Designing a nanobody against a GCN5-related N-acetyltransferase

The starting design is a 122-residue nanobody set against a GCN5-related N-acetyltransferase from Clostridiaceae.

Target: MNDIQFRSVKLEDLHRLKNIYTYYIENSTATFHINKISDDEMKKILFSEDNLYESFVIMDGNKIIGYVLLAPYSKREAFRISAEVTIYLDNNVTSKGIGYIALEFIEEVARKKGIRTLLSLICGENYKSVKLFEKAGFYKCAHMKNVGKKFDRILDLLIYEKELL

Starting nanobody: QVQLQESGGGLVQAGGSLRLSCAASGTDVYLNPNGWYRQAPGKERELVAGINRYGSERYADSVKGRFTISRDNAKNTVYLQMNSLKPEDTAVYYCAVLDISGEGGEIWRLYWGQGTQVTVSS

The predicted pose of the binder on its target:
């Protein structure tokens, strides 16, 4: 059994989390980034100057096995009642329950921060993420067809939504 | 310290029913997300049913309509009612609680019980 814990991301985690994310950049459509990103770009993803948004590592004992975060949906201030949820697990992690637990965790964090709506932007072919978010109570609120391109394929973008009370 | 104790497992024929109980101490099942997971030999541990502080219930697709999660706040206990059991429900069932209800801390932990075996014969 895993000793699953969550804590805020620290600067010392940068290299490990960048490696996790880079795997998905290079090998999947779980992110729309095409090329490897720099340390500075990863810092901008993980660290926000705005306390409304925050990133957390997912630990198994002392090992980082993934991360989950709240990011701005949009720059405009009216959208500060919403946040985008992102989760990435190390590609070697096989426990299906970790994704769901991470979503339960980040939802409680979001509620405590006063966020009322969570959004997840999911590539149309990413069936595992769709199933995970549906299991966590998100519903599909938008389907944008033919808006991305990666690996010489045209890709759809799905938007999943969960209203928090 | 958090402790979770499962009970109610056993051997049952296909089509039968079982009710699992998870008595919690050191954490509050009403204030924290919690639920039931299962692990069959050689397989990953998977969510079976979850419930959060707002009463939102979630179920794995394979158990929807057959299993029901509930809780008793006075007893600080979580239940899993398992009806219409199938051989593929055979697994060790674990109670889990994600303790995040307190004042902000540095680390938030997922706690597990020891598990209870459920065996469904054909």
């Amino acid at each position: 059994m895993n000793d699953i814990q969550f804590r805020s991301v620290k600067l010392e985690d940068l290299h490990r989390l960048k490696n996790i994310y880079t795997y998905y950049i290079e090998n999947s459509t779980a992110t729309f980034h095409i090329n490897k990103i720099s340390d500075d770009e990863m810092k901008k993803i993980l660290f926000s100057e705005d306390n409304l948004y925050e990133s957390f590592v997912i630990m198994d004992g002392n090992k980082i096995i993934g991360y989950v975060l709240l990011a701005p949906y949009s720059k405009r201030e009216a959208f500060r009642i919403s946040a985008e949820v992102t989760i990435y697990l190390d590609n070697n992690v096989t426990s299906k329950g970790i994704g769901y637990i991470a979503l339960e965790f980040i939802e409680e964090v979001a509620r405590k921060k006063g966020i009322r709506t969570l959004l997840s932007l999911i590539c149309g072919e990413n069936y595992k993420s769709v199933k995970l978010f549906e299991k966590a109570g998100f519903y599909k609120c938008a389907h944008m067809k033919n808006v991305g391109k990666k690996f010489d394929r045209i890709l759809d973008l799905l938007i999943y939504e969960k209203e928090l009370l | 310290q958090v402790q979770l104790q499962e009970s109610g497992g056993g051997l049952v024929q296909a089509g039968g029913s079982l009710r699992l109980s998870c008595a919690a101490s050191g954490t509050d099942v009403y204030l924290n997300p919690n639920g039931w997971y299962r692990q069959a030999p050689g397989k990953e541990r998977e969510l079976v049913a979850g419930i959060n502080r707002y009463g939102s219930e979630r179920y794995a697709d394979s158990v929807k309509g057959r299993f029901t999660i509930s809780r008793d706040n006075a007893k600080n206990t979580v239940y899993l009612q398992m009806n219409s059991l199938k051989p593929e429900d055979t697994a060790v069932y674990y109670c889990a609680v994600l303790d995040i209800s307190g004042e902000g801390g540095e680390i938030w932990r997922l706690y597990w019980g020891q598990g209870t075996q459920v065996t469904v014969s054909s």

Numbering runs sequentially along each chain, without an antibody scheme. The nanobody's CDR3 forms backbone hydrogen bonds with I4 and F6 in a target strand and reaches F105 on a helix. CDR1 and CDR2 meet the target's E104 and R111, with CDR2 extending to K135, while the framework covers its G97, Y100 and I101.

Every structure and every effect on binding here is computed, and none is measured. Each design changes the template, meaning the best design so far.

What happens with N52F/Y54I in CDR2?

Prediction: The design is predicted to bind far worse, and the model cannot place it reliably. In the template, N52 only grazes the target's E104 and R111, while Y54 rests on R111. Two purely hydrophobic side chains may suit this charged surface poorly, though their effects cannot be separated.

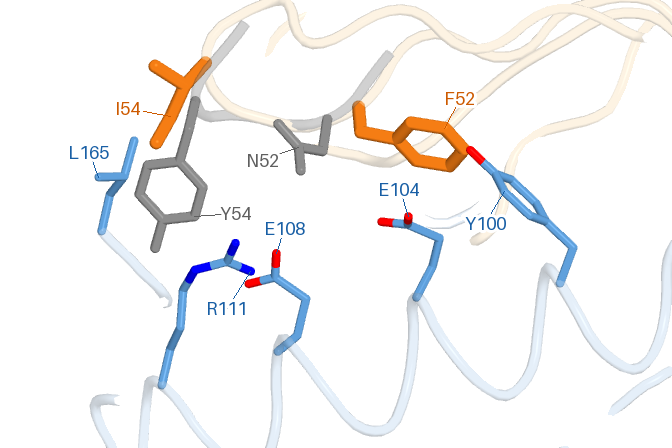
N52F/Y54I near target E104, E108 and R111, with old side chains gray, new ones orange and target residues blue. Dashes in these pictures mark polar contacts in a single prediction; the text follows the consensus of the predictions, so the two can differ.

How does W108L in CDR3 fare?

Prediction: Predicted binding is greatly reduced, with no dependable pose. W108 lies against the target's F6, R7, F56 and F105 and shares a backbone hydrogen bond with F6. Leucine is probably too small to replace the broad tryptophan ring in this aromatic cluster.

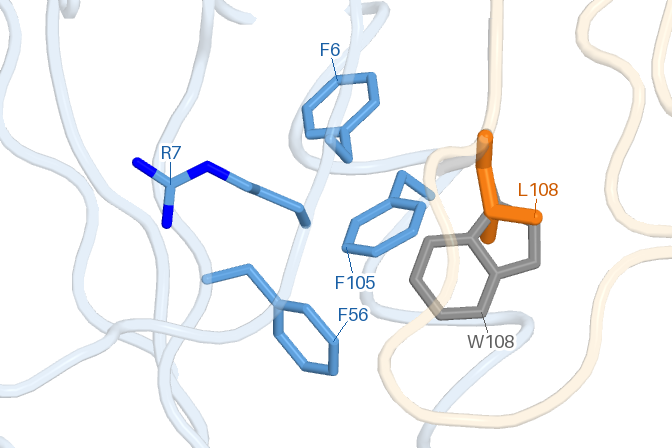
W108L beside target F6, R7, F56 and F105.

What about R58W/L110F, in CDR2 and CDR3?

Prediction: This design is much less likely to bind, by the model, and its placement is uncertain. R58 lies along the target's Y100 and K135 to G137, hydrogen bonding to the K135 backbone, while L110 touches target I4 and I101. Either new ring might crowd its site.

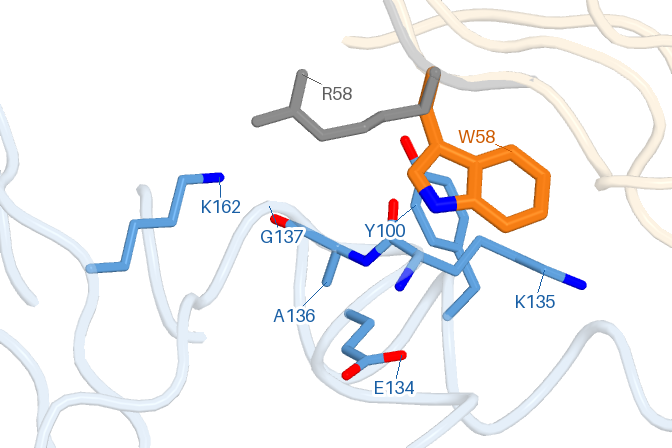
R58W laid onto the template's pose, near target Y100, K135 and K162.

What does N52R do in CDR2?

Prediction: It is predicted to bind far worse, and no convincing complex emerges. Arginine might seem a partner for the target's E104, which N52 brushes, but the target's positive R111 is also close. Length or charge could be the difficulty.

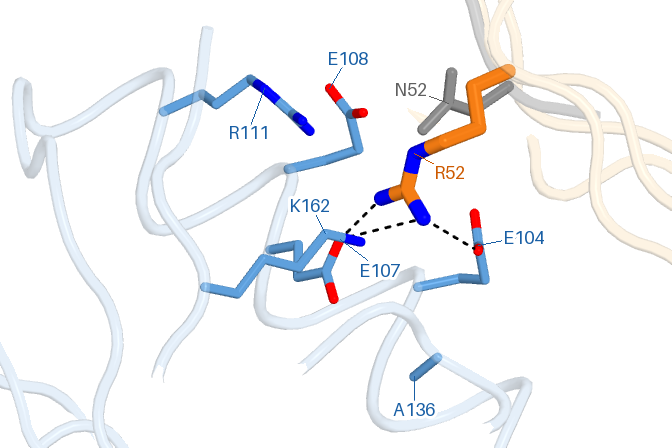
N52R among target E104, E107, E108 and R111.

And R53H, one position along?

Prediction: Predicted binding drops sharply, leaving no trustworthy pose. R53 only skims the target's E108, so its contacts hardly explain this. Shorter, mostly neutral histidine may give up a useful attraction to that glutamate.

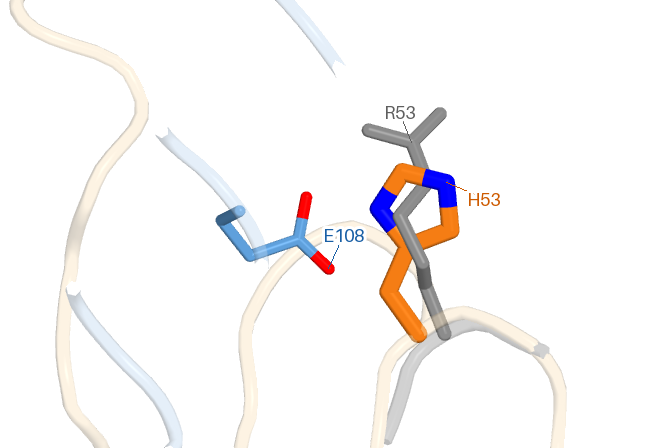
R53H laid onto the template's pose, beside target E108.

What follows from L98K/I107L in CDR3?

Prediction: The pair is predicted to bind much worse, and the model settles on no arrangement. L98 sits against the target's F6 and F105, and I107 against its Q5. Burying lysine's charge among phenylalanines is a plausible cost, although I107L may contribute.

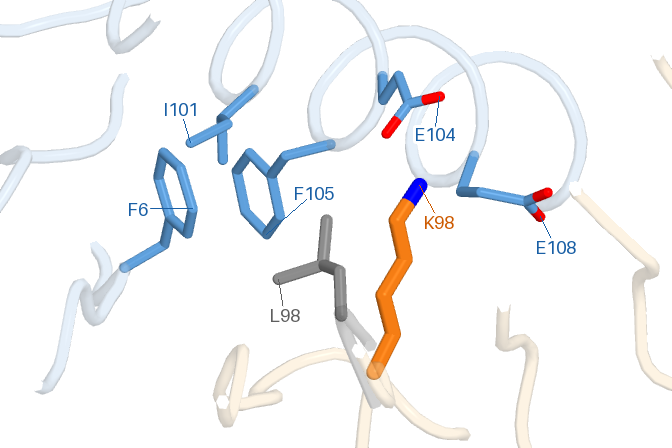
L98K near target F6, I101, E104 and F105.

How does CDR3 take I107H/L110W?

Prediction: Binding is far less likely, by the model, with no reliable geometry to inspect. Histidine replaces a side chain resting on the target's Q5, and tryptophan one resting on its I4 and I101. As with L110F, a ring at 110 may be too bulky, but neither is tested alone.

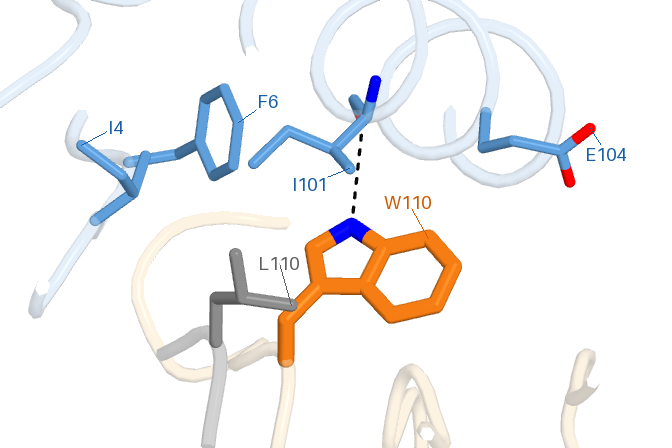
L110W near target I4, F6 and I101.

What comes of I100L in CDR3?

Prediction: Predicted binding is improved, and this design becomes the template. Like isoleucine, leucine touches the target's F105 and E108 and makes a backbone hydrogen bond to its K112. Elsewhere, N52 and Y54 gain hydrogen bonds to target E104 and E108 respectively, and E46 reaches target K96, while L47 and R58 lose contact with target K135 and G137. Moving the side chain's branch point may let the loops settle differently.

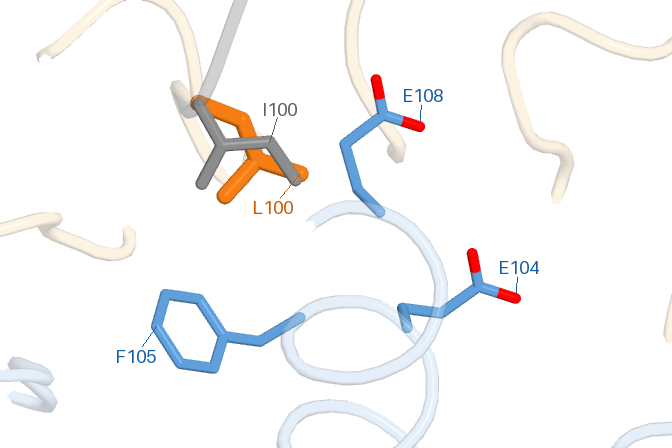
I100L beside target E104, F105 and E108.

What is the effect of W108Y in CDR3?

Prediction: The design is predicted to bind worse. Tyrosine keeps the backbone bond to the target's F6 and still touches F6 and F105, but loses R7 and F56. The nanobody also loses contacts with target E104 and K96. One ring apparently covers too little of the patch.

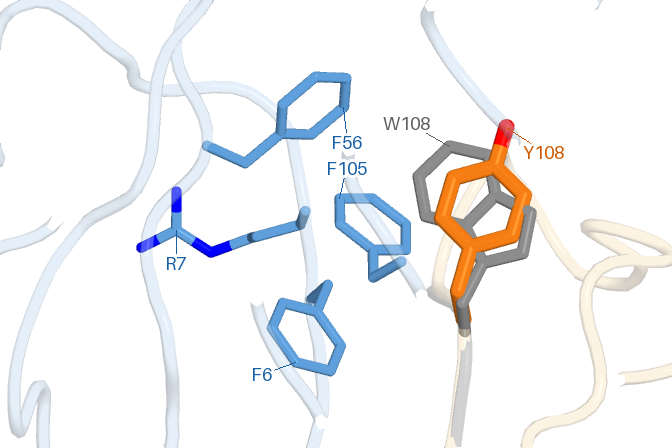
W108Y beside target F6, R7, F56 and F105.

And the combination W108Y/R109Y?

Prediction: Predicted binding is reduced. Y108 keeps the backbone bond, but its ring meets only the target's F105. In this template, R109 forms a salt bridge with target D3 and a hydrogen bond with Q5, whereas Y109 merely rests on Q5. Both losses could matter.

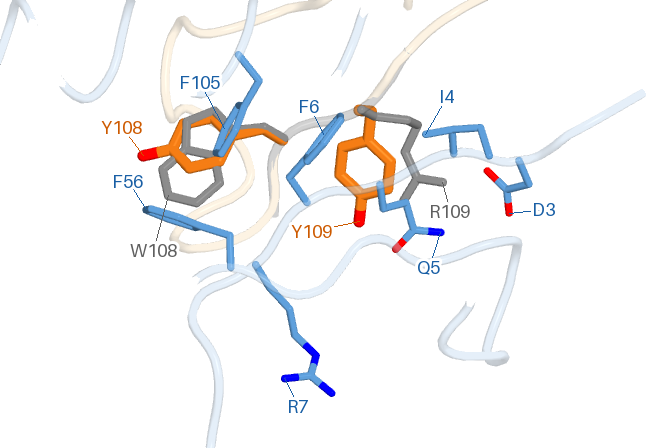
W108Y/R109Y near target D3, Q5, F6 and F105.

What happens with P33S/L110A, in CDR1 and CDR3?

Prediction: This design is more likely to bind, by the model, and both changes enter the template. Serine's hydroxyl adds a hydrogen bond to the target's E104, which proline only leaned on. Alanine gives up side-chain contact with target I4 but keeps the backbone bond to it and still touches I101. L98 now reaches target E104, and framework contacts around target K96 rearrange. The new bond or the reduced bulk could account for the gain.

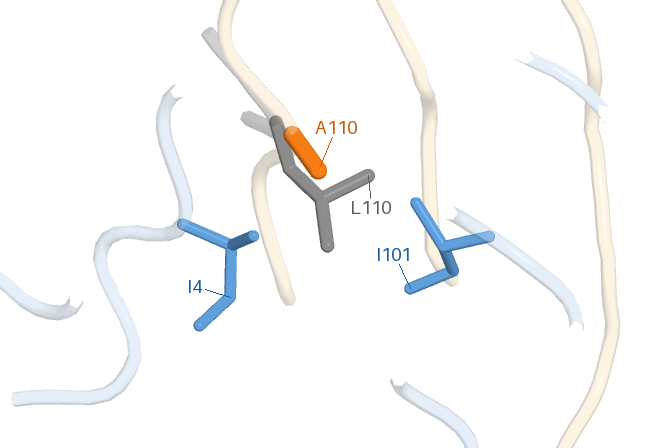
L110A beside target I4 and I101.

How does R58K/W108Y fare across CDR2 and CDR3?

Prediction: It is predicted to bind far worse. R58 lies against the target's K135, A136 and G137, which lysine scarcely reaches despite its matching charge. Y108 keeps its backbone bond but loses side-chain contact with target F6 and F56. Two parts of the interface seem to loosen together.

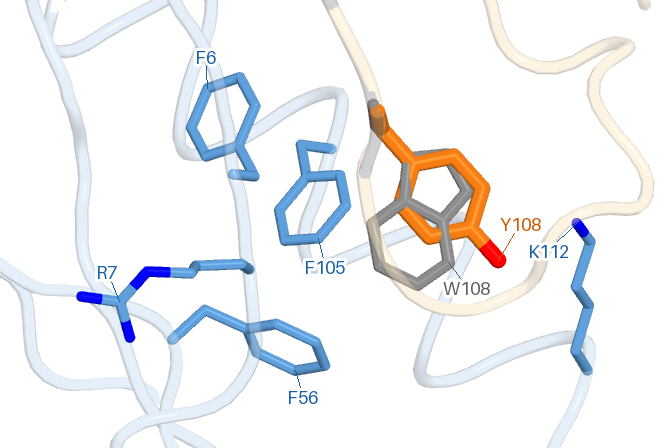
W108Y near target F6, F56 and F105.

What does L100G do in CDR3?

Prediction: Predicted binding falls steeply, and the pose becomes uncertain. L100 now touches just the target's E108. Glycine removes that contact and adds flexibility, so leucine may also help hold the loop's shape.

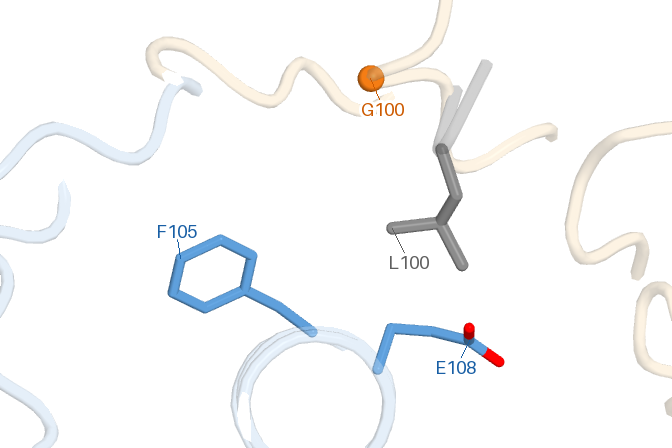
L100G beside target F105 and E108.

What about W108Y/R109Y on the present template?

Prediction: The design is less likely to bind, by the model. This time both arginine and tyrosine at 109 simply rest on the target's Q5. Y108 retains target F6 and F105 but misses F56, again suggesting a need for the larger ring.

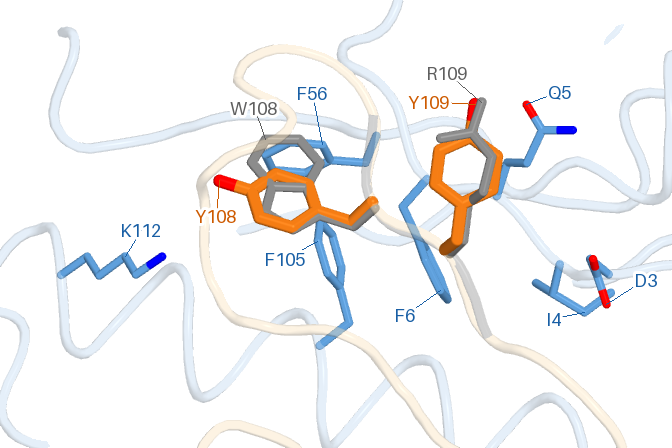
W108Y/R109Y near target Q5, F6, F56 and F105.

What follows from N52V/R109T, in CDR2 and CDR3?

Prediction: Predicted binding is greatly reduced. Locally little differs: position 52 still grazes the target's E104, and 109 still touches its Q5. Y54 and R58 lose target R111 and G137, while framework E44 gains a salt bridge to target K128. The nanobody may have shifted, but these contacts give no clear cause.

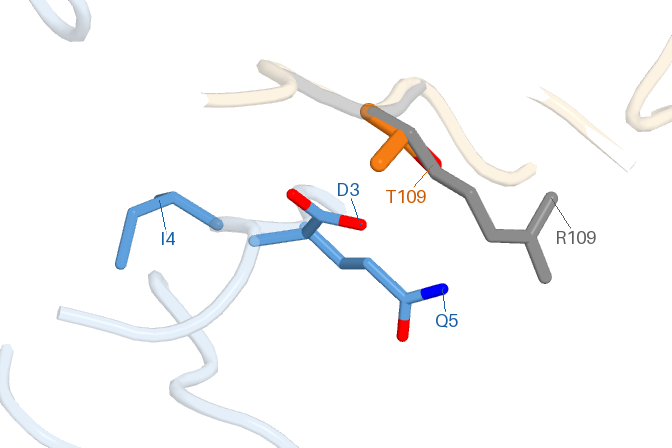
R109T beside target D3, I4 and Q5.

And Y54R/L100I, in the same two loops?

Prediction: The pair is predicted to bind much worse. R54 replaces tyrosine's hydrogen bond to the target's E108 with a salt bridge, but puts positive charge beside target R111. I100 keeps contact with target E108 and adds a backbone bond to K112, yet undoes an earlier favorable change. Repulsion and the return to isoleucine may both cost something.

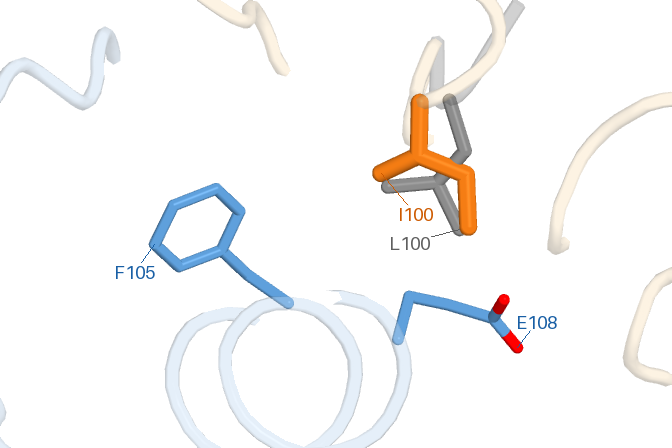
L100I beside target F105 and E108.

How does W108P fare in CDR3?

Prediction: It is far less likely to bind, by the model. A backbone bond to the target's F6 remains, but proline's small ring touches only F105, losing F6 and F56. Backbone pairing alone seems insufficient here.

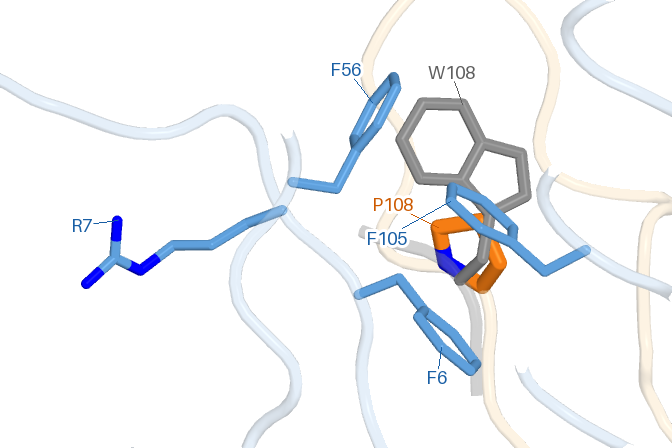
W108P beside target F6, F56 and F105.

What comes of R53W in CDR2?

Prediction: Predicted binding is much reduced, with no credible placement. In this template, R53 forms a salt bridge with the target's E108, despite the nearby positive K112. Tryptophan cannot supply that charge, which fits the earlier result with histidine.

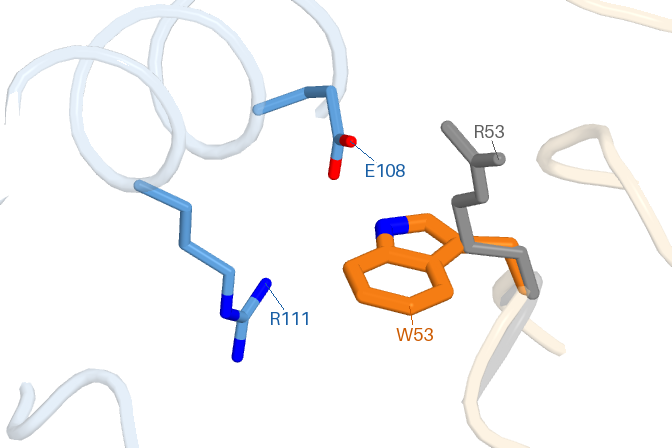
R53W laid onto the template's pose, near target E108 and R111.

The best design overall carries P33S/I100L/L110A. It is predicted to bind far better than the start, and its modelled interface is confident.

Final nanobody: QVQLQESGGGLVQAGGSLRLSCAASGTDVYLNSNGWYRQAPGKERELVAGINRYGSERYADSVKGRFTISRDNAKNTVYLQMNSLKPEDTAVYYCAVLDLSGEGGEIWRAYWGQGTQVTVSS

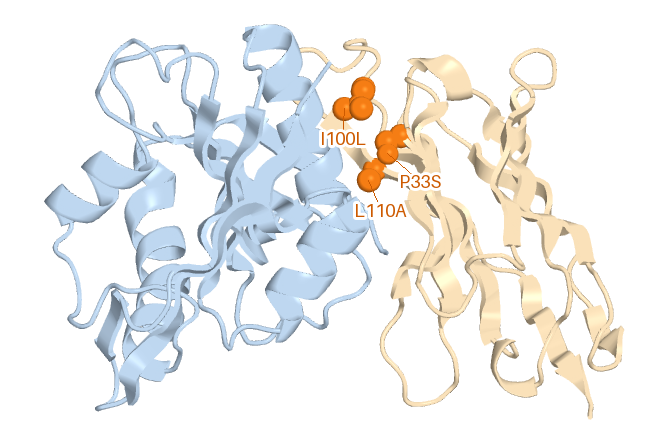
The final complex, with the target pale blue, the nanobody pale orange and side chains that differ from the start as orange spheres.

What does this target want from a binder? The predictions favor a CDR3 that pairs its backbone with the target's I4 and F6 and lays W108 across target F6, F56 and F105, with hydrophobic L98 alongside. Leucine, tyrosine and proline at 108 all reduce predicted binding. At nanobody position 100, leucine is preferred to isoleucine or glycine. Alanine suits 110 when accompanied by S33, whereas both designs with an aromatic ring at 110 fare poorly.

Along the target's charged helix, the predictions favor polar partners: S33 for target E104, and R53 and Y54 for target E108. They also favor keeping compact N52, and R58 against target K135 to G137. They argue against arginine at 52 and against losing the charge at 53. Less firmly, since these changes come only in pairs, they argue against lysine at 98, positive charge at 54 and replacing R58 or R109.